The target is the probable chemoreceptor glutamine deamidase CheD.

Target sequence: MGDIKQYYLQPGFIYVSKDNYLINTVLGSCISVCIWDCELNFGGMNHYIYSRDKCGERNAKFGDVSTPYLIKLMREYGSEIKNLRAHVVGGGFNPELGSKIGDENSEIAIEILKAYNIIIVTKDLGEATGRKVIFNNSNGEILVYKGINVRRSDWYNDNTK

Starting minibinder: SLINYAFKFRNDKEKEAVQKIEDAILNGKSYEEVMKLFEEGEKYFSPVMAVFLLEMIKEFYGV

Modelled complex:
Amino acid sequence: MGDIKQYYLQPGFIYVSKDNYLINTVLGSCISVCIWDCELNFGGMNHYIYSRDKCGERNAKFGDVSTPYLIKLMREYGSEIKNLRAHVVGGGFNPELGSKIGDENSEIAIEILKAYNIIIVTKDLGEATGRKVIFNNSNGEILVYKGINVRRSDWYNDNTK
Amino acid sequence: SLINYAFKFRNDKEKEAVQKIEDAILNGKSYEEVMKLFEEGEKYFSPVMAVFLLEMIKEFYGV
């Protein structure tokens, strides 16, 4: 129990593992979709920057690519959709930049998860805040920290994305 | 409180142990004093809570 592995998920990437990991990331306007299988006790997480792949790049930095691919990986590892659960976190905004990017990122995640009939357990979205996220991929436990006294670097790391 | 978060404590013992750490930080206790409280409470923390607390403490004290 004391040696649960940690994985820091970089922007634009997806991570899925049959092994137990605490997957963490920092979000501004970006979104993480966290998915786990409540029967098989494994899961994964993405971190995407933009809502849609307008140019056909097929890159995980786009939510309309990343979230379907995360679901595909879960199914390849043996999951059935009915057993999948999701959290959707992030999509914040810097007041100087407006909420458009974060809102578009949030909307595409919900749209895709609903289209797949995947149960969304937690939505922690929007607001003028950054987020630190830690997700246990084996059981769906999640901690989302929206700091009042967070260092400026935590906030600004995501505002330019 | 010092921590604004969206999660559920596993039980009251975890909650109490986290609150001791928060109170110590707010009352200006040293890094070493706060780390003793972390170690005493570690048996009660969920894995996600333990990772979060350790990172938050280190960041607060610049360690």

Every structure here, and every gain, loss or lack of change in binding, is a computed estimate rather than a measurement.

## Candidate 1

The mutations are isoleucine 25 to leucine in helix 1, and proline 47 to alanine and phenylalanine 60 to glutamate in helix 3. The starting design, our first reference, has no reliable pose, so its contacts are unknown. Carrying all three, the binder is unchanged in predicted binding. Ala47 rests against target Leu22, while Leu25 and Glu60 make no lasting contact.

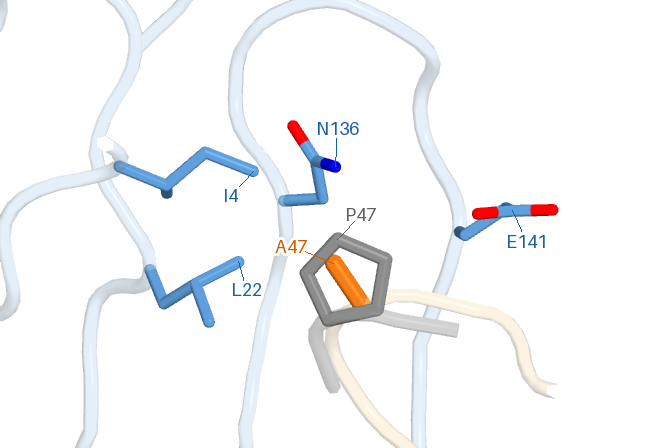
Proline 47 to alanine near target Ile4, Leu22, Asn136 and Glu141, with the old side chain gray, the new orange and target residues blue. The close-ups each come from a single predicted structure, whose polar contacts are dashed; a bond that most other predictions lack is treated as absent in the text.

## Candidate 2

Leucine 26 to methionine, in helix 1, is evaluated next, and the result is predicted to bind as tightly as the reference. The pose remains unresolved.

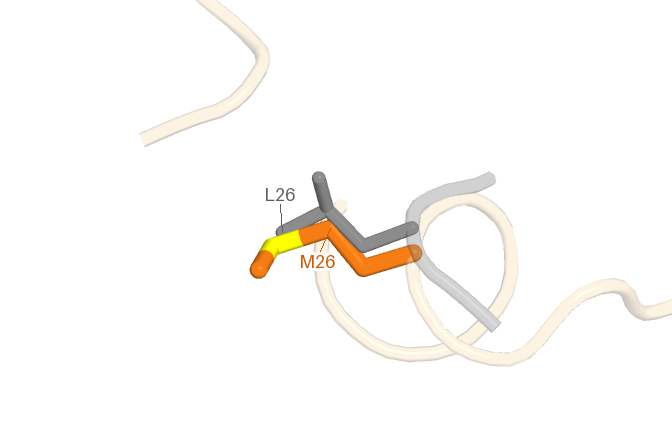
Leucine 26 to methionine, with no target residue near enough to draw.

## Candidate 3

Introducing valine 48 to leucine in helix 3 is expected to lower binding. Leucine is longer and branches differently, but without a dependable pose the contacts cannot explain the loss.

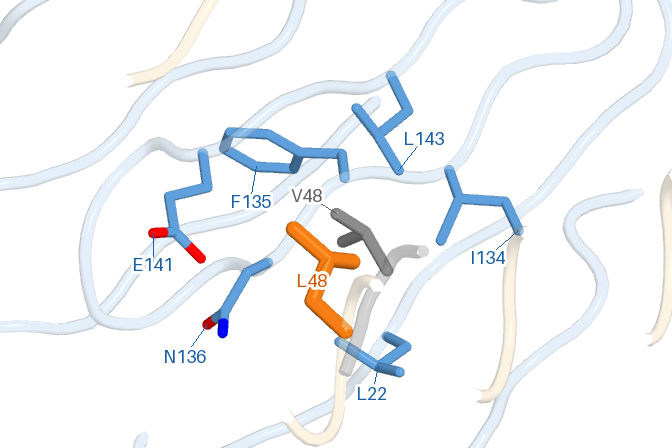
Valine 48 to leucine near target Leu22, Ile134 and Leu143.

## Candidate 4

Phenylalanine 7 to tryptophan, in a loop, joins methionine 49 to valine and phenylalanine 52 to valine in helix 3. For this set, the computed binding verdict is unfavorable. The binder's placement is still uncertain, and no single mutation can be blamed.

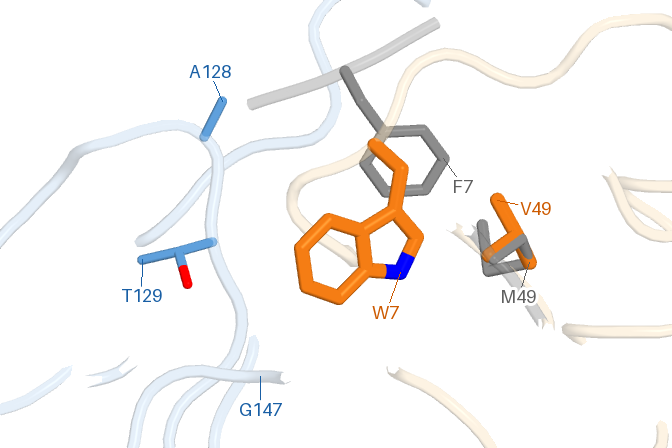
Phenylalanine 7 to tryptophan and methionine 49 to valine, with the old binder overlaid on the new pose and target Ala128, Thr129 and Gly147 drawn.

## Candidate 5

Proline 47 to alanine, now alone, produces predicted binding equivalent to the reference. Ala47 again meets target Leu22, a small nonpolar contact that apparently brings no net advantage.

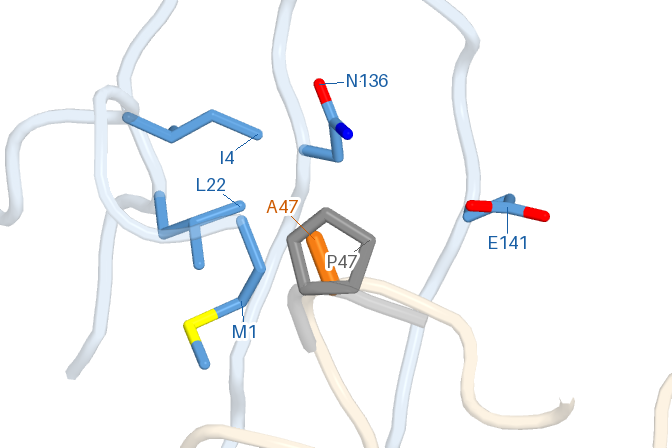
Proline 47 to alanine near target Met1, Ile4 and Leu22.

## Candidate 6

Carrying phenylalanine 52 to tyrosine in helix 3, the binder is unchanged in modelled binding. The added hydroxyl does not settle the pose.

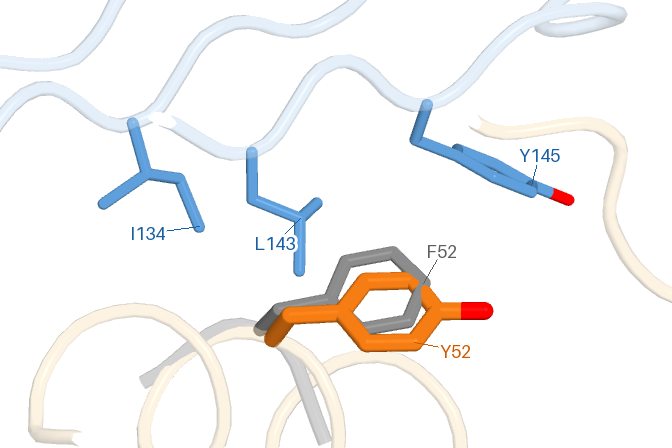
Phenylalanine 52 to tyrosine near target Ile134, Leu143 and Tyr145.

## Candidate 7

The mutation under evaluation is asparagine 4 to valine, in strand 1, and the candidate is predicted to bind as well as the reference. Valine generally suits strands, yet no clear docking position emerges.

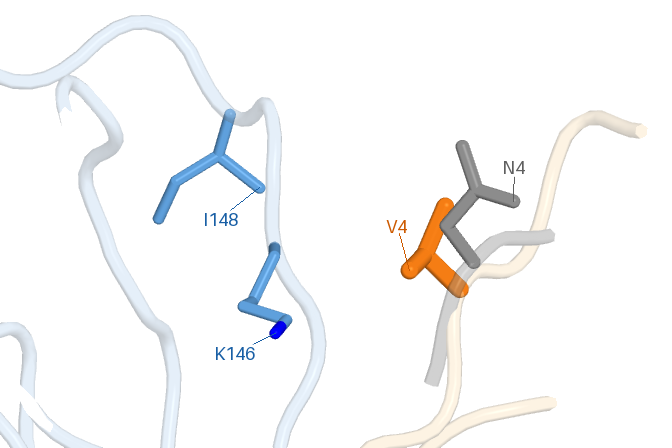
Asparagine 4 to valine beside target Lys146 and Ile148.

## Candidate 8

Introducing isoleucine 3 to phenylalanine in strand 1 is predicted to raise binding greatly, and this candidate becomes the reference. The binder now has a defined pose, in which Phe3 only grazes target Tyr145. The ring may help seat the binder's strand against the target's, though so light a contact does not explain so large a gain.

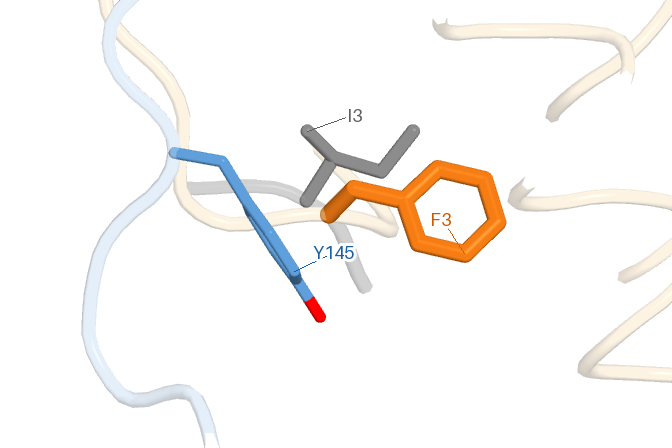
Isoleucine 3 to phenylalanine beside target Tyr145.

## Candidate 9

Asparagine 4 to aspartate alters a residue that lies against target Lys146 and shares a backbone hydrogen bond with it. The predicted binding verdict is neutral, and Asn4 stays. Asp4 keeps the hydrogen bond, loses the packing and forms no salt bridge with the lysine. This position probably contributes mostly through its backbone.

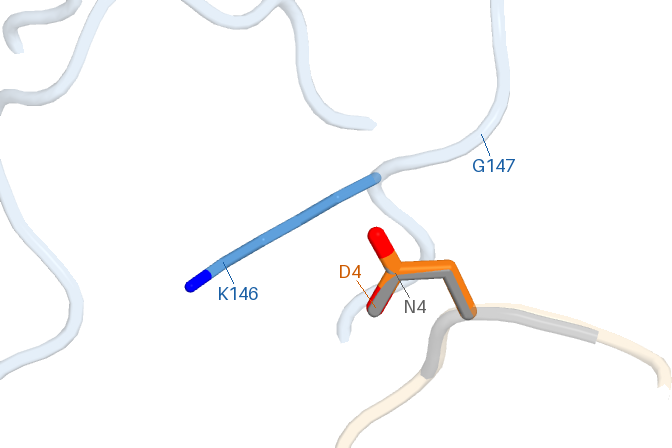
Asparagine 4 to aspartate beside target Lys146 and Gly147.

## Candidate 10

This candidate combines serine 46 to phenylalanine, proline 47 to tyrosine and valine 51 to leucine. Loop residue Ser46 brushes target Glu141. In helix 3, Pro47 contacts target Met1, Ile4 and Leu22, and Val51 contacts target Gln6 and Leu22. Compared with the reference, the set produces far looser predicted binding. The defined pose disappears. Added bulk may keep the helix from seating, but the three effects cannot be separated.

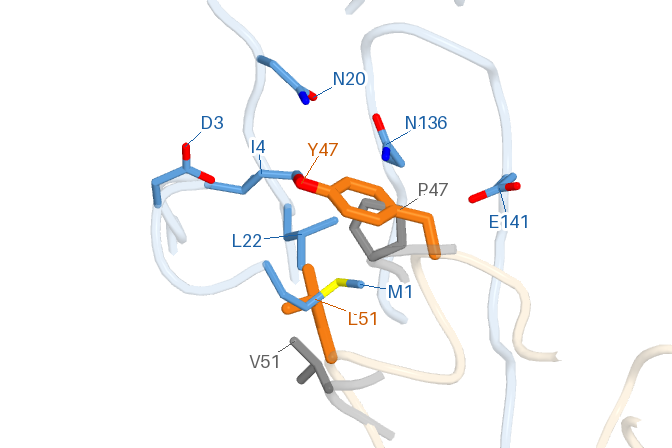
Proline 47 to tyrosine and valine 51 to leucine near target Met1, Ile4 and Leu22.

## Candidate 11

The mutations are phenylalanine 3 to isoleucine, phenylalanine 7 to arginine and glutamate 55 to isoleucine. Phe3 grazes target Tyr145, Phe7 leans on target Leu143, and Glu55 in helix 3 forms a salt bridge with target Lys132. Carrying these, the binder is severely impaired in predicted binding and has no trustworthy pose. Reverting position 3 could account for this alone, so the cost of the other two is unknown.

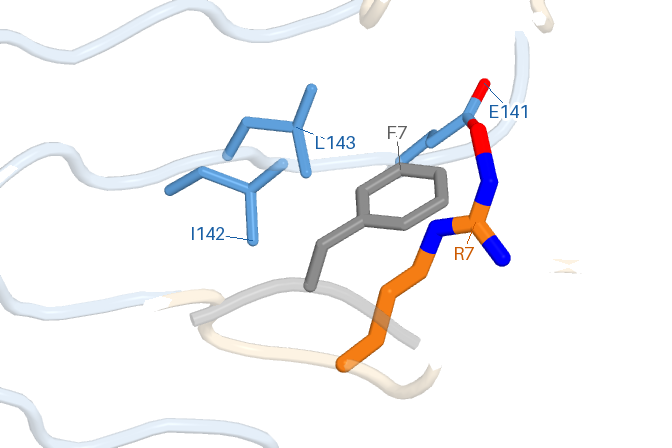
Phenylalanine 7 to arginine near target Glu141, Ile142 and Leu143.

## Candidate 12

Under evaluation is phenylalanine 7 to tyrosine, at the loop contact with target Leu143. The result is a tighter predicted binder and becomes the reference. Tyr7 holds the same contact, probably because it keeps the same ring. Its hydroxyl shows no target partner, so the contacts leave the gain unexplained.

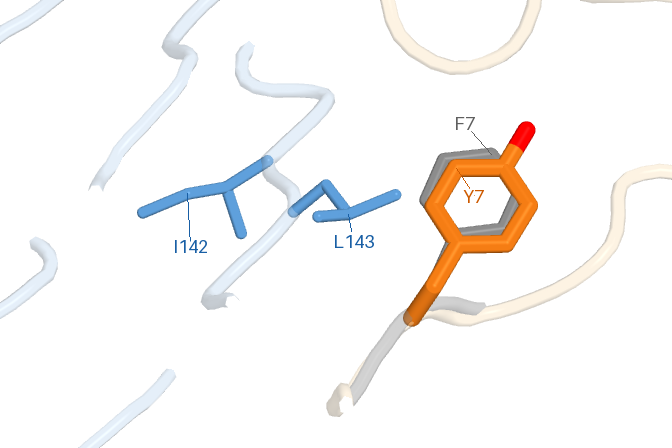
Phenylalanine 7 to tyrosine beside target Ile142 and Leu143.

## Candidate 13

Arginine 10 to tyrosine replaces a loop residue that forms a salt bridge with target Glu141. Introducing it is expected to lower binding sharply. Tyr10 lies against that glutamate and hydrogen bonds to it, but a neutral hydroxyl seems a poor substitute for a positive charge.

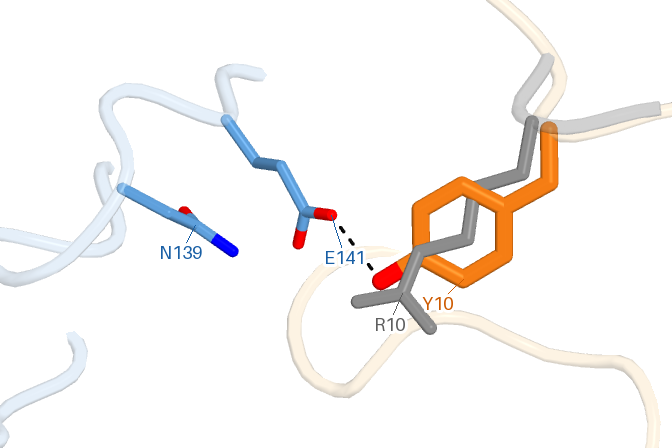
Arginine 10 to tyrosine near target Asn139 and Glu141.

## Candidate 14

Alanine 6 to tyrosine enlarges a strand residue whose backbone hydrogen bonds to that of target Val144. Here the computed binding verdict is neutral, and the reference stands. Tyr6 retains the bond and adds packing against target Thr122 and Val144, which appears to be worth little by itself.

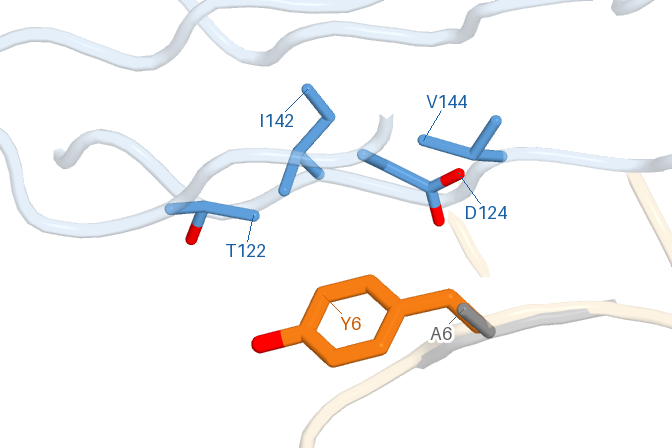
Alanine 6 to tyrosine near target Thr122, Asp124, Ile142 and Val144.

## Candidate 15

Alanine 6 to tyrosine now comes with valine 51 to tyrosine and phenylalanine 60 to isoleucine. Ala6 pairs with the backbone of target Val144, Val51 touches target Gln6 and Leu22, and Phe60 has no persistent contact. The combination produces tighter predicted binding and becomes the reference.

Tyr6 keeps its backbone bond and covers target Thr122, Ile142 and Val144. Tyr51 retains both of valine's partners and also reaches target Ile134, while Ile60 makes no steady contact. The binder's N-terminus gains backbone hydrogen bonds, from Ser1 and Leu2 to target Asn149 and from Asn4 to target Gly147. Since Tyr6 alone is neutral, the longer reach of Tyr51 is a plausible contributor, but it is not isolated and the mutations may act together.

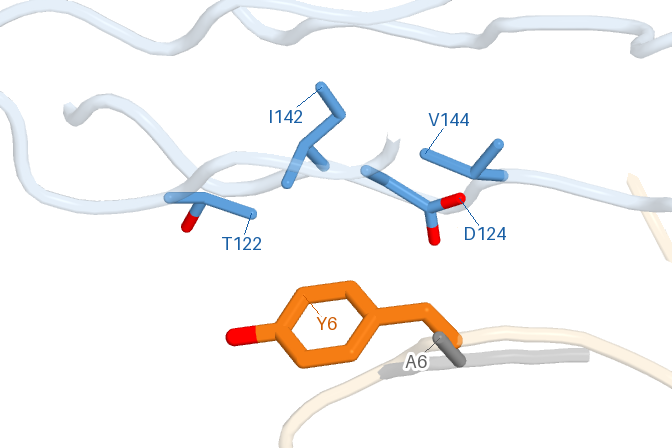
Alanine 6 to tyrosine in this candidate, with target Thr122, Asp124, Ile142 and Val144.

## Candidate 16

Arginine 10 to valine changes the salt-bridge partner of target Glu141. Carrying it, the binder is greatly impaired in predicted binding relative to the reference. Val10 scarcely reaches the glutamate, and the N-terminal bonds to target Gly147 and Asn149 are lost. Two uncharged replacements now suggest that the charge pairing matters.

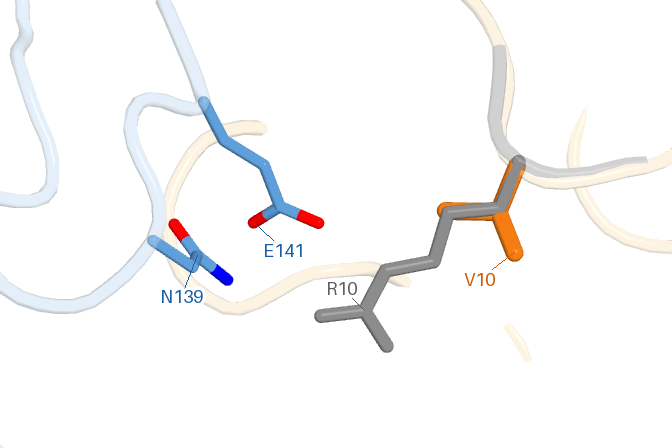
Arginine 10 to valine near target Asn139 and Glu141.

## Candidate 17

Tyrosine 7 to tryptophan is evaluated at the loop position resting on target Leu143, and the result is a far looser predicted binder than the reference. Trp7 touches more of the target, spanning Glu141, Ile142 and Leu143, yet the N-terminal bonds to target Gly147 and Asn149 disappear. The larger ring may shift the adjoining binder strand in a way that phenylalanine and tyrosine do not.

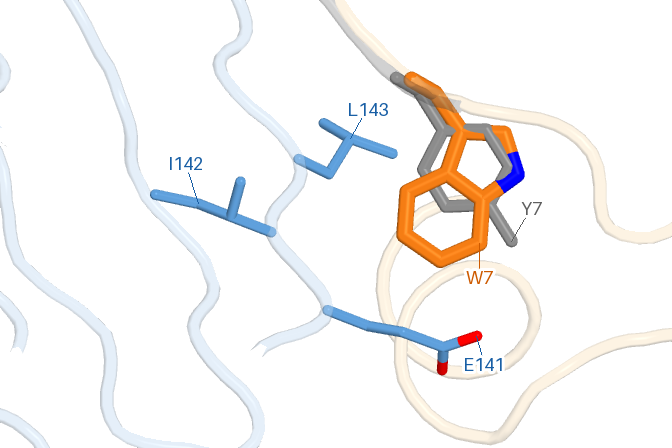
Tyrosine 7 to tryptophan near target Glu141, Ile142 and Leu143.

## Final design

Candidate 15 ranks best overall, with a confidently modelled interface and far stronger predicted binding than the start. It carries forward Phe3, Tyr6, Tyr7, Tyr51 and Ile60.

Final sequence: SLFNYYYKFRNDKEKEAVQKIEDAILNGKSYEEVMKLFEEGEKYFSPVMAYFLLEMIKEIYGV

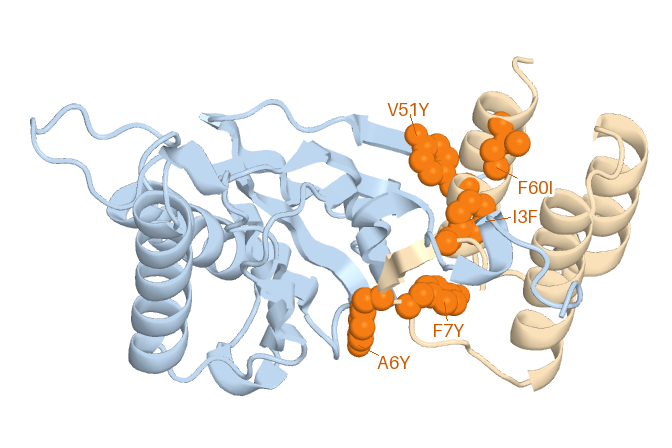
The final complex, with the target pale blue, the binder pale orange and side chains that differ from the start as orange spheres.

## What the predictions favor

The predictions favor a binder whose N-terminal segment pairs, through the backbones of residues 2, 4 and 6, with the target stretch from Val144 to Asn149. The best-supported side chains are phenylalanine at 3 beside target Tyr145, tyrosine at 7 on target Leu143, and positively charged arginine at 10 opposite target Glu141.

Helix 3 supplies a largely nonpolar face. Binder Pro47 and Tyr51 cover target Leu22, while binder Val48, Met49, Phe52 and Met56, joined by Tyr5 from the strand, share the patch formed by target Ile134, Leu143 and Tyr145. Compact residues at 47 and 48 and aromatic rings at 51 and 52 appear to suit it, though this evidence is less direct.

The predictions argue against isoleucine at 3, tryptophan at 7, tyrosine or valine at 10, leucine at 48, and enlarging 46, 47 and 51 together. Extra contacts alone are not enough: the favored design keeps both the backbone pairing and the salt bridge to target Glu141.